# Side-chain changes in a minibinder for a Paraburkholderia ANTAR domain protein

The target is an ANTAR domain-containing protein from Paraburkholderia.

Target sequence: MTETTVTRKSKWRSRNSKASRARERYIERLEQKQAKGRVIQQATRIVMDSRGMSEEDAYQLLRTQAMLKREQIETVAGEIVKAHETLSF

Starting binder: SDEELDEVFEEVYNFLKKIKSKEELKKKAIILVDKLFNEFLSDEDAELYGKYLLDDFEYLEEKGKSKKTYLKFLKSFLKNVKIFIKEKNQ

Here is the predicted structure of the unmutated complex.
């Protein structure tokens, strides 16, 4: 197959700048995903401990609440963590 | 009608329950749920509820859960979608 696409020689600076911004966006998405995971895990643990249910049942309860409220699961989880902190002194 | 909605959702779940492979279950679930969305939901609601399903599949995969657990989550998911459709029609 003959390559008809020509790589532009003048894209060095643009390519470096775009690569840096892409890495920054990737890191930000990873940090947001980790933060969401932490709050969901915290809420799941709270529900497991307070209700005596398994991890998967606790997670599923969070999902059901999120769907009923049309919210993201991390929002529901955050509400639970906040309420637990209030009640725990 | 609510009876027709119940029957269609029940048929989808019963079909999925008979699938033996976890990977085939995941693939068929996405296809059949998409068909239900196209019939009963707006594009906006389908995007929202589709994200809930795919996020749950990601969680279940990360935790290495069995086909039986996927079916448990699918049953609850379908029930919640049906509830939303019934409430919106009122």

Every complex described here is a computer model, and every binding outcome is a prediction drawn from those models rather than a measurement.

## Step 1

Problem: How does D45G, in the binder's helix 3, compare with the starting sequence?

Solution: The calculation disfavors it. D45 forms a salt bridge with target R70, whereas glycine makes no lasting contact, and binder F77 also loses its packing against target M67. The missing charge pair and glycine's poor helix-forming tendency may both contribute. The starting binder remains the parent sequence.

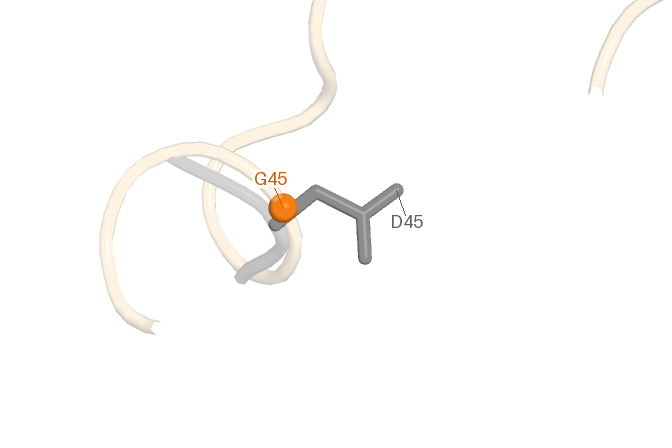
D45G with the old binder overlaid on the new pose, old side chain in gray and new residue in orange; target residues, blue in close-ups, are too distant to appear. Dashes in these pictures mark polar contacts in a single prediction; a bond that most other predictions lack is treated as absent in the text.

## Step 2

Problem: What follows from D55A+Y59Q, both in helix 3?

Solution: By the model, this binder is far less likely to bind. In the parent sequence, D55 only grazes target Y59, R63 and Q72, while binder Y59 rests against the target's own Y59. The variant has no reliable pose, so its contacts cannot be read. Losing the aromatic ring may matter, but neither change is tested alone. Both are dropped.

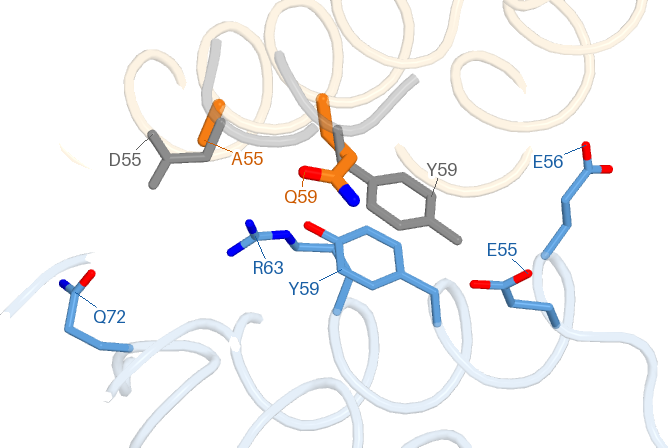
D55A+Y59Q with target E55, E56, Y59, R63 and Q72.

## Step 3

Problem: What does Y59F do by itself?

Solution: The calculation rates it about level with the parent sequence. Phenylalanine still lies against target Y59, although the pose shifts and binder E62 gains a salt bridge with target K33. The hydroxyl therefore seems dispensable here. The parent sequence is retained.

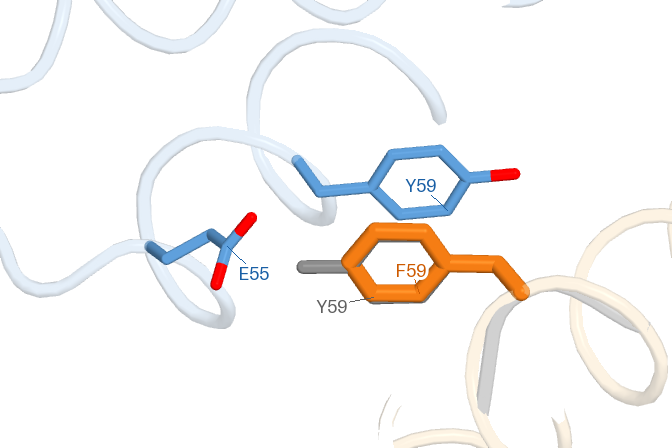
Y59F with target E55 and Y59, the old binder overlaid on the new pose.

## Step 4

Problem: How does F73M, in helix 4, fare?

Solution: It is less likely to bind, by the model. F73 packs against target Y59 and Q60, but methionine keeps only Q60. Despite some added packing elsewhere, binder K72 loses its salt bridge with target E56, and binder K51 nears the like-charged target K36. A flexible chain probably covers this surface less well than a flat ring. F73 stays.

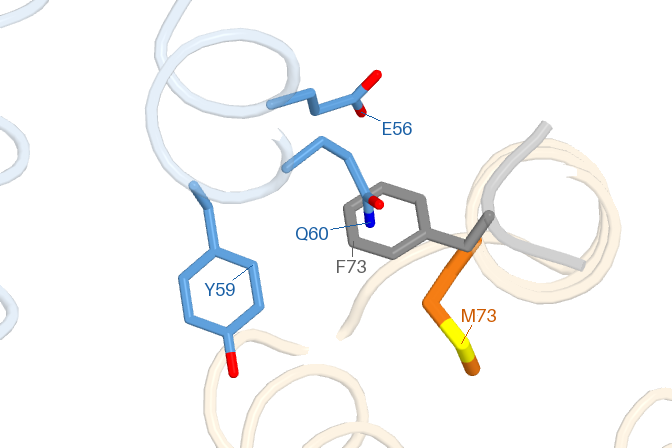
F73M with target E56, Y59 and Q60.

## Step 5

Problem: What is the effect of E58F+Y59F in helix 3?

Solution: The pair is disfavored by the calculation. F59 packs against target E55 and Y59, but F58 finds no stable partner to replace the salt bridge from E58 to target K33. Binder K72's bridge to target E56 also goes. Since Y59F alone is neutral, E58F is the likelier cause. Neither is kept.

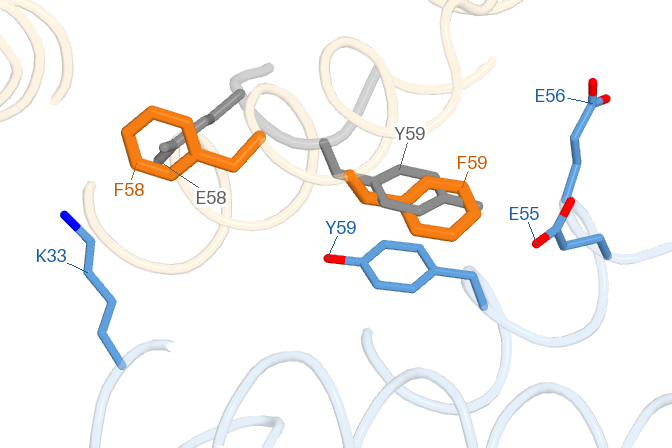
E58F+Y59F with target K33, E55, E56 and Y59.

## Step 6

Problem: How does the model respond to L48I in helix 3?

Solution: It finds the binder far less likely to bind. L48 lies against target R70, whose long side chain offers a partly nonpolar surface, but with isoleucine no dependable pose emerges. Isoleucine branches closer to the backbone, which may spoil the fit or the helix, though there are no contacts to confirm this. L48 stays.

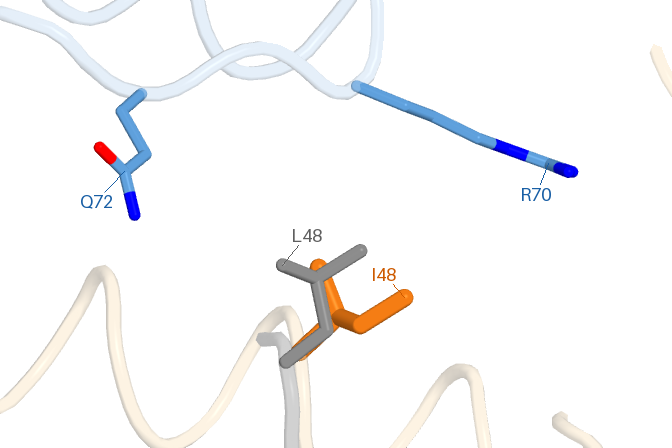
L48I with target R70 and Q72.

## Step 7

Problem: What comes of Y59F+N80D, spanning helices 3 and 4?

Solution: The calculation favors the pair. N80 only packs against target M67; D80 keeps that contact and adds a salt bridge with target R63 and a hydrogen bond to target T64. F59 spreads from target Y59 onto E55 and E56. Given the neutral result for Y59F alone, the new charge pair probably drives the gain, though the changes may cooperate. This becomes the parent sequence.

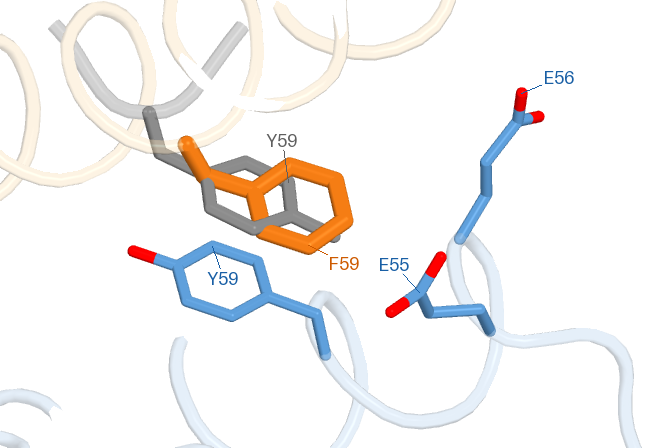
Y59F with target E55, E56 and Y59.

## Step 8

Problem: How does Y52W+F59V, in helix 3, compare with the parent sequence?

Solution: It is strongly disfavored by the calculation. Y52 hydrogen-bonds to the backbone of target A66 and E71. Tryptophan keeps only the E71 bond and reaches target R70, which binder L48 no longer contacts. Valine touches target Y59 but gives up E55 and E56. Excess bulk at one site and too little at the other could both hurt. The pair is discarded.

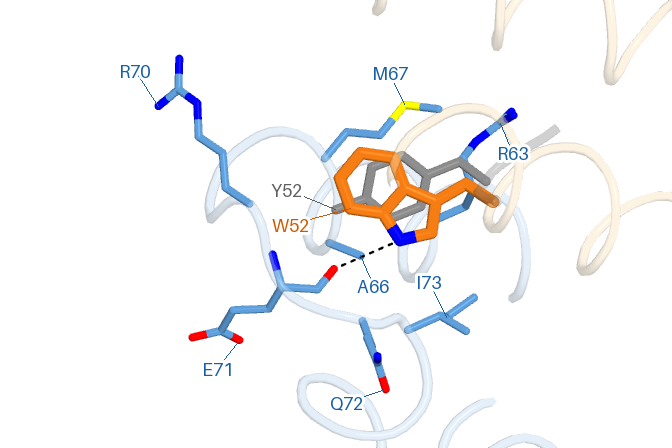
Y52W with target R63, A66, M67, R70, E71, Q72 and I73.

## Step 9

Problem: What happens with F73Y in helix 4?

Solution: By the model, binding becomes less likely. Tyrosine preserves the ring's packing against target E56, Y59 and Q60 and even adds a hydrogen bond to the E56 backbone. The contacts do not explain the decline, although taking a hydroxyl out of water may cost more than the bond returns. F73 is retained.

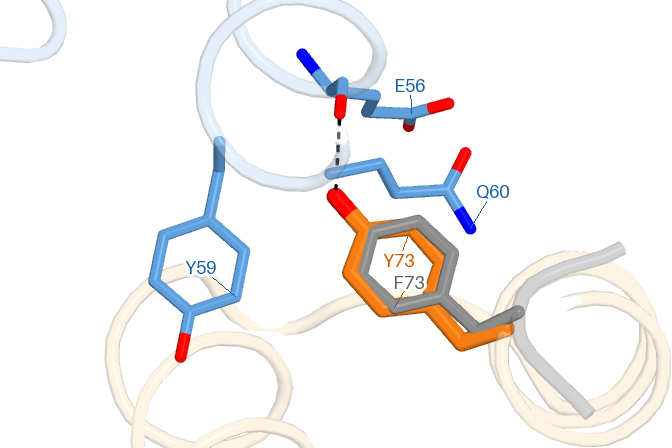
F73Y with target E56, Y59 and Q60.

## Step 10

Problem: What does the calculation make of L53F+T69I, in helices 3 and 4?

Solution: It disfavors them. Neither leucine nor phenylalanine at 53 holds a target contact, so any effect there is probably indirect. T69 packs against target E56, which isoleucine hardly reaches. Binder K72 loses its bridge to that glutamate, and binder K22 approaches the like-charged target K33. Either change could be responsible, and both are dropped.

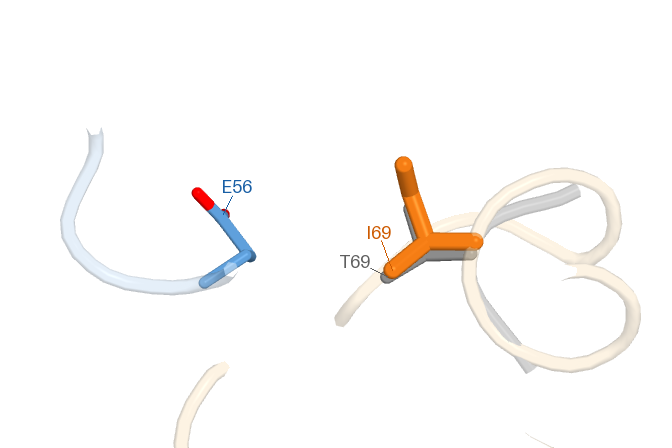
T69I with target E56.

## Step 11

Problem: How does D56T+F73R, in helices 3 and 4, fare?

Solution: This variant is much less likely to bind, by the model. Threonine gives up D56's salt bridge and packing with target R63, making only a backbone hydrogen bond with target Y59. R73 replaces ring packing with a salt bridge to target E56 and a hydrogen bond to Q60, while binder K72 loses its bridges to target E56 and D57. The new charge pair apparently cannot offset these losses. The parent sequence stands.

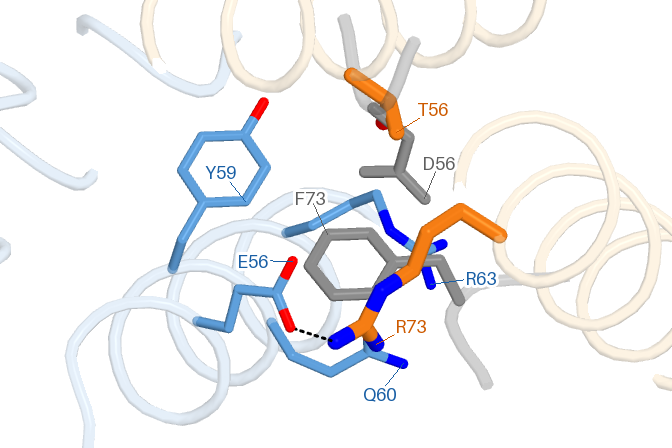
D56T+F73R with target E56, Y59, Q60 and R63.

## Step 12

Problem: What results from K51E+Y52Q in helix 3?

Solution: The calculation disfavors it by a wide margin. Position 51 only brushes target Q72 with either charge. Q52 keeps the hydrogen bond to the target E71 backbone and packs against R63 and M67, but loses A66, and the pose moves. The lost ring is a plausible cause, though the charge reversal cannot be excluded. Neither change is kept.

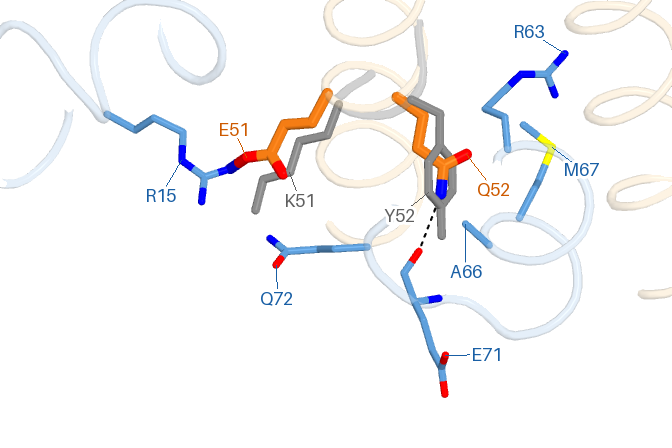
K51E+Y52Q with target R15, R63, A66, M67, E71 and Q72, the old binder overlaid on the new pose.

## Step 13

Problem: What is the outcome of F59H+K63V in helix 3?

Solution: The model makes this binder less likely to bind. Histidine hydrogen-bonds to target E55 and still meets target Y59, but lacks phenylalanine's packing against E55 and E56. Valine loses both the packing and the salt bridge that K63 makes with target E55. Together they seem to loosen the hold on this acidic patch, and both are dropped.

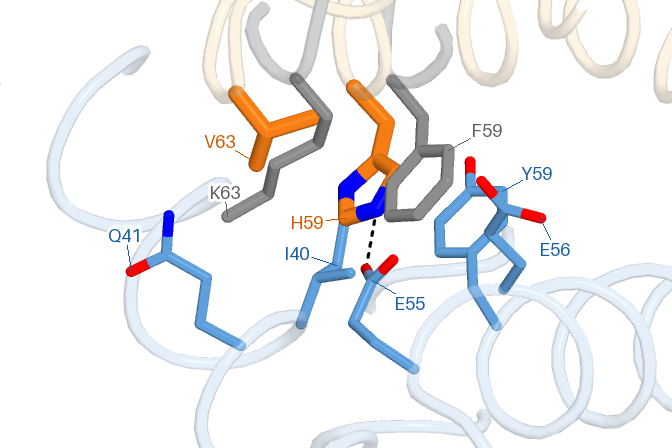
F59H+K63V with target I40, Q41, E55, E56 and Y59.

## Step 14

Problem: How does Y49F, in helix 3, compare with the parent sequence?

Solution: It is more likely to bind, by the model. Both rings pack against target M67, but with phenylalanine, binder V81 joins in on M67, binder D80 packs against target T64, and binder Y52 against target R63. Removing the hydroxyl plausibly lets the binder settle closer around the nonpolar methionine. This is the new parent sequence.

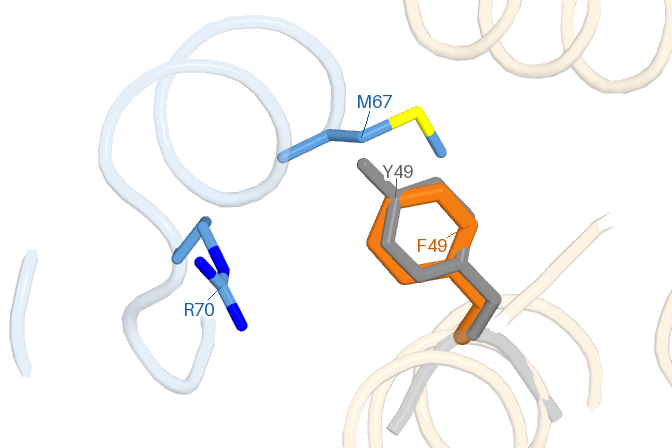
Y49F with target M67 and R70.

## Step 15

Problem: What does F59Y+T69S do, in helices 3 and 4?

Solution: The calculation disfavors the combination. Tyrosine keeps target Y59 but loses the packing against E55 and E56. Serine hydrogen-bonds to target E56, which threonine only skims, and binder V81 leaves target M67. Reduced packing may be the cause, but the two rings are about level in step 3, so F59Y cannot simply be blamed. The parent sequence is unchanged.

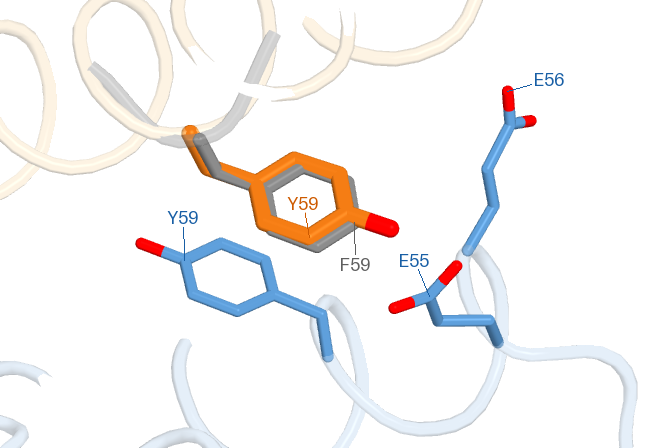
F59Y with target E55, E56 and Y59.

## Step 16

Problem: How does L48Y, in helix 3, fare?

Solution: By the model, it is far less likely to bind. Tyrosine extends leucine's packing from target R70 to E71 and hydrogen-bonds to the backbone of both. However, binder D56 loses its backbone hydrogen bond with target Y59, and binder V81 loses target M67. The larger ring may unseat the rest of the interface; together with L48I, this suggests a site sensitive to shape. L48 stays.

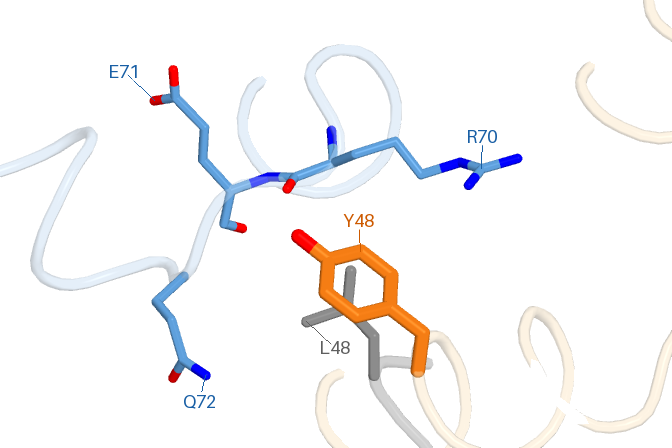
L48Y with target R70, E71 and Q72.

## What the predictions favor

The best design comes from step 14 and carries Y49F+Y59F+N80D. By the model, it is far more likely to bind than the starting binder, and its interface is predicted with confidence.

Final binder: SDEELDEVFEEVYNFLKKIKSKEELKKKAIILVDKLFNEFLSDEDAELFGKYLLDDFEFLEEKGKSKKTYLKFLKSFLKDVKIFIKEKNQ

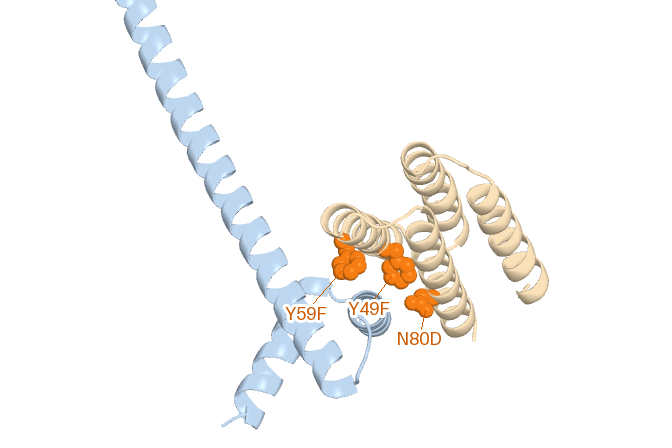
The whole final complex, with the target pale blue, the binder pale orange and the side chains that differ from the start as orange spheres.

Binder helices 3 and 4 carry the modeled interface. The predictions favor nonpolar side chains around target M67, supplied by F49, F77 and V81, with leucine at 48 against target R70. Tyrosine suits position 52, where it combines packing with hydrogen bonds to the backbone of target A66 and E71. Around target Y59, they favor phenylalanine at binder 73 and phenylalanine or tyrosine at binder 59.

Complementary charges surround this packing. Binder D45 pairs with target R70, D55 with target K36, and D56 and D80 with target R63. Binder lysines 63, 65 and 72 meet the acidic patch of target E55, E56 and D57.

The calculation argues against removing these charge pairs, reshaping L48 or replacing F73. Substitutions at Y52 also fare badly, though only paired changes test them. Above all, avoid judging a change by one new hydrogen bond or salt bridge: several variants gain one and are still predicted to be less likely to bind.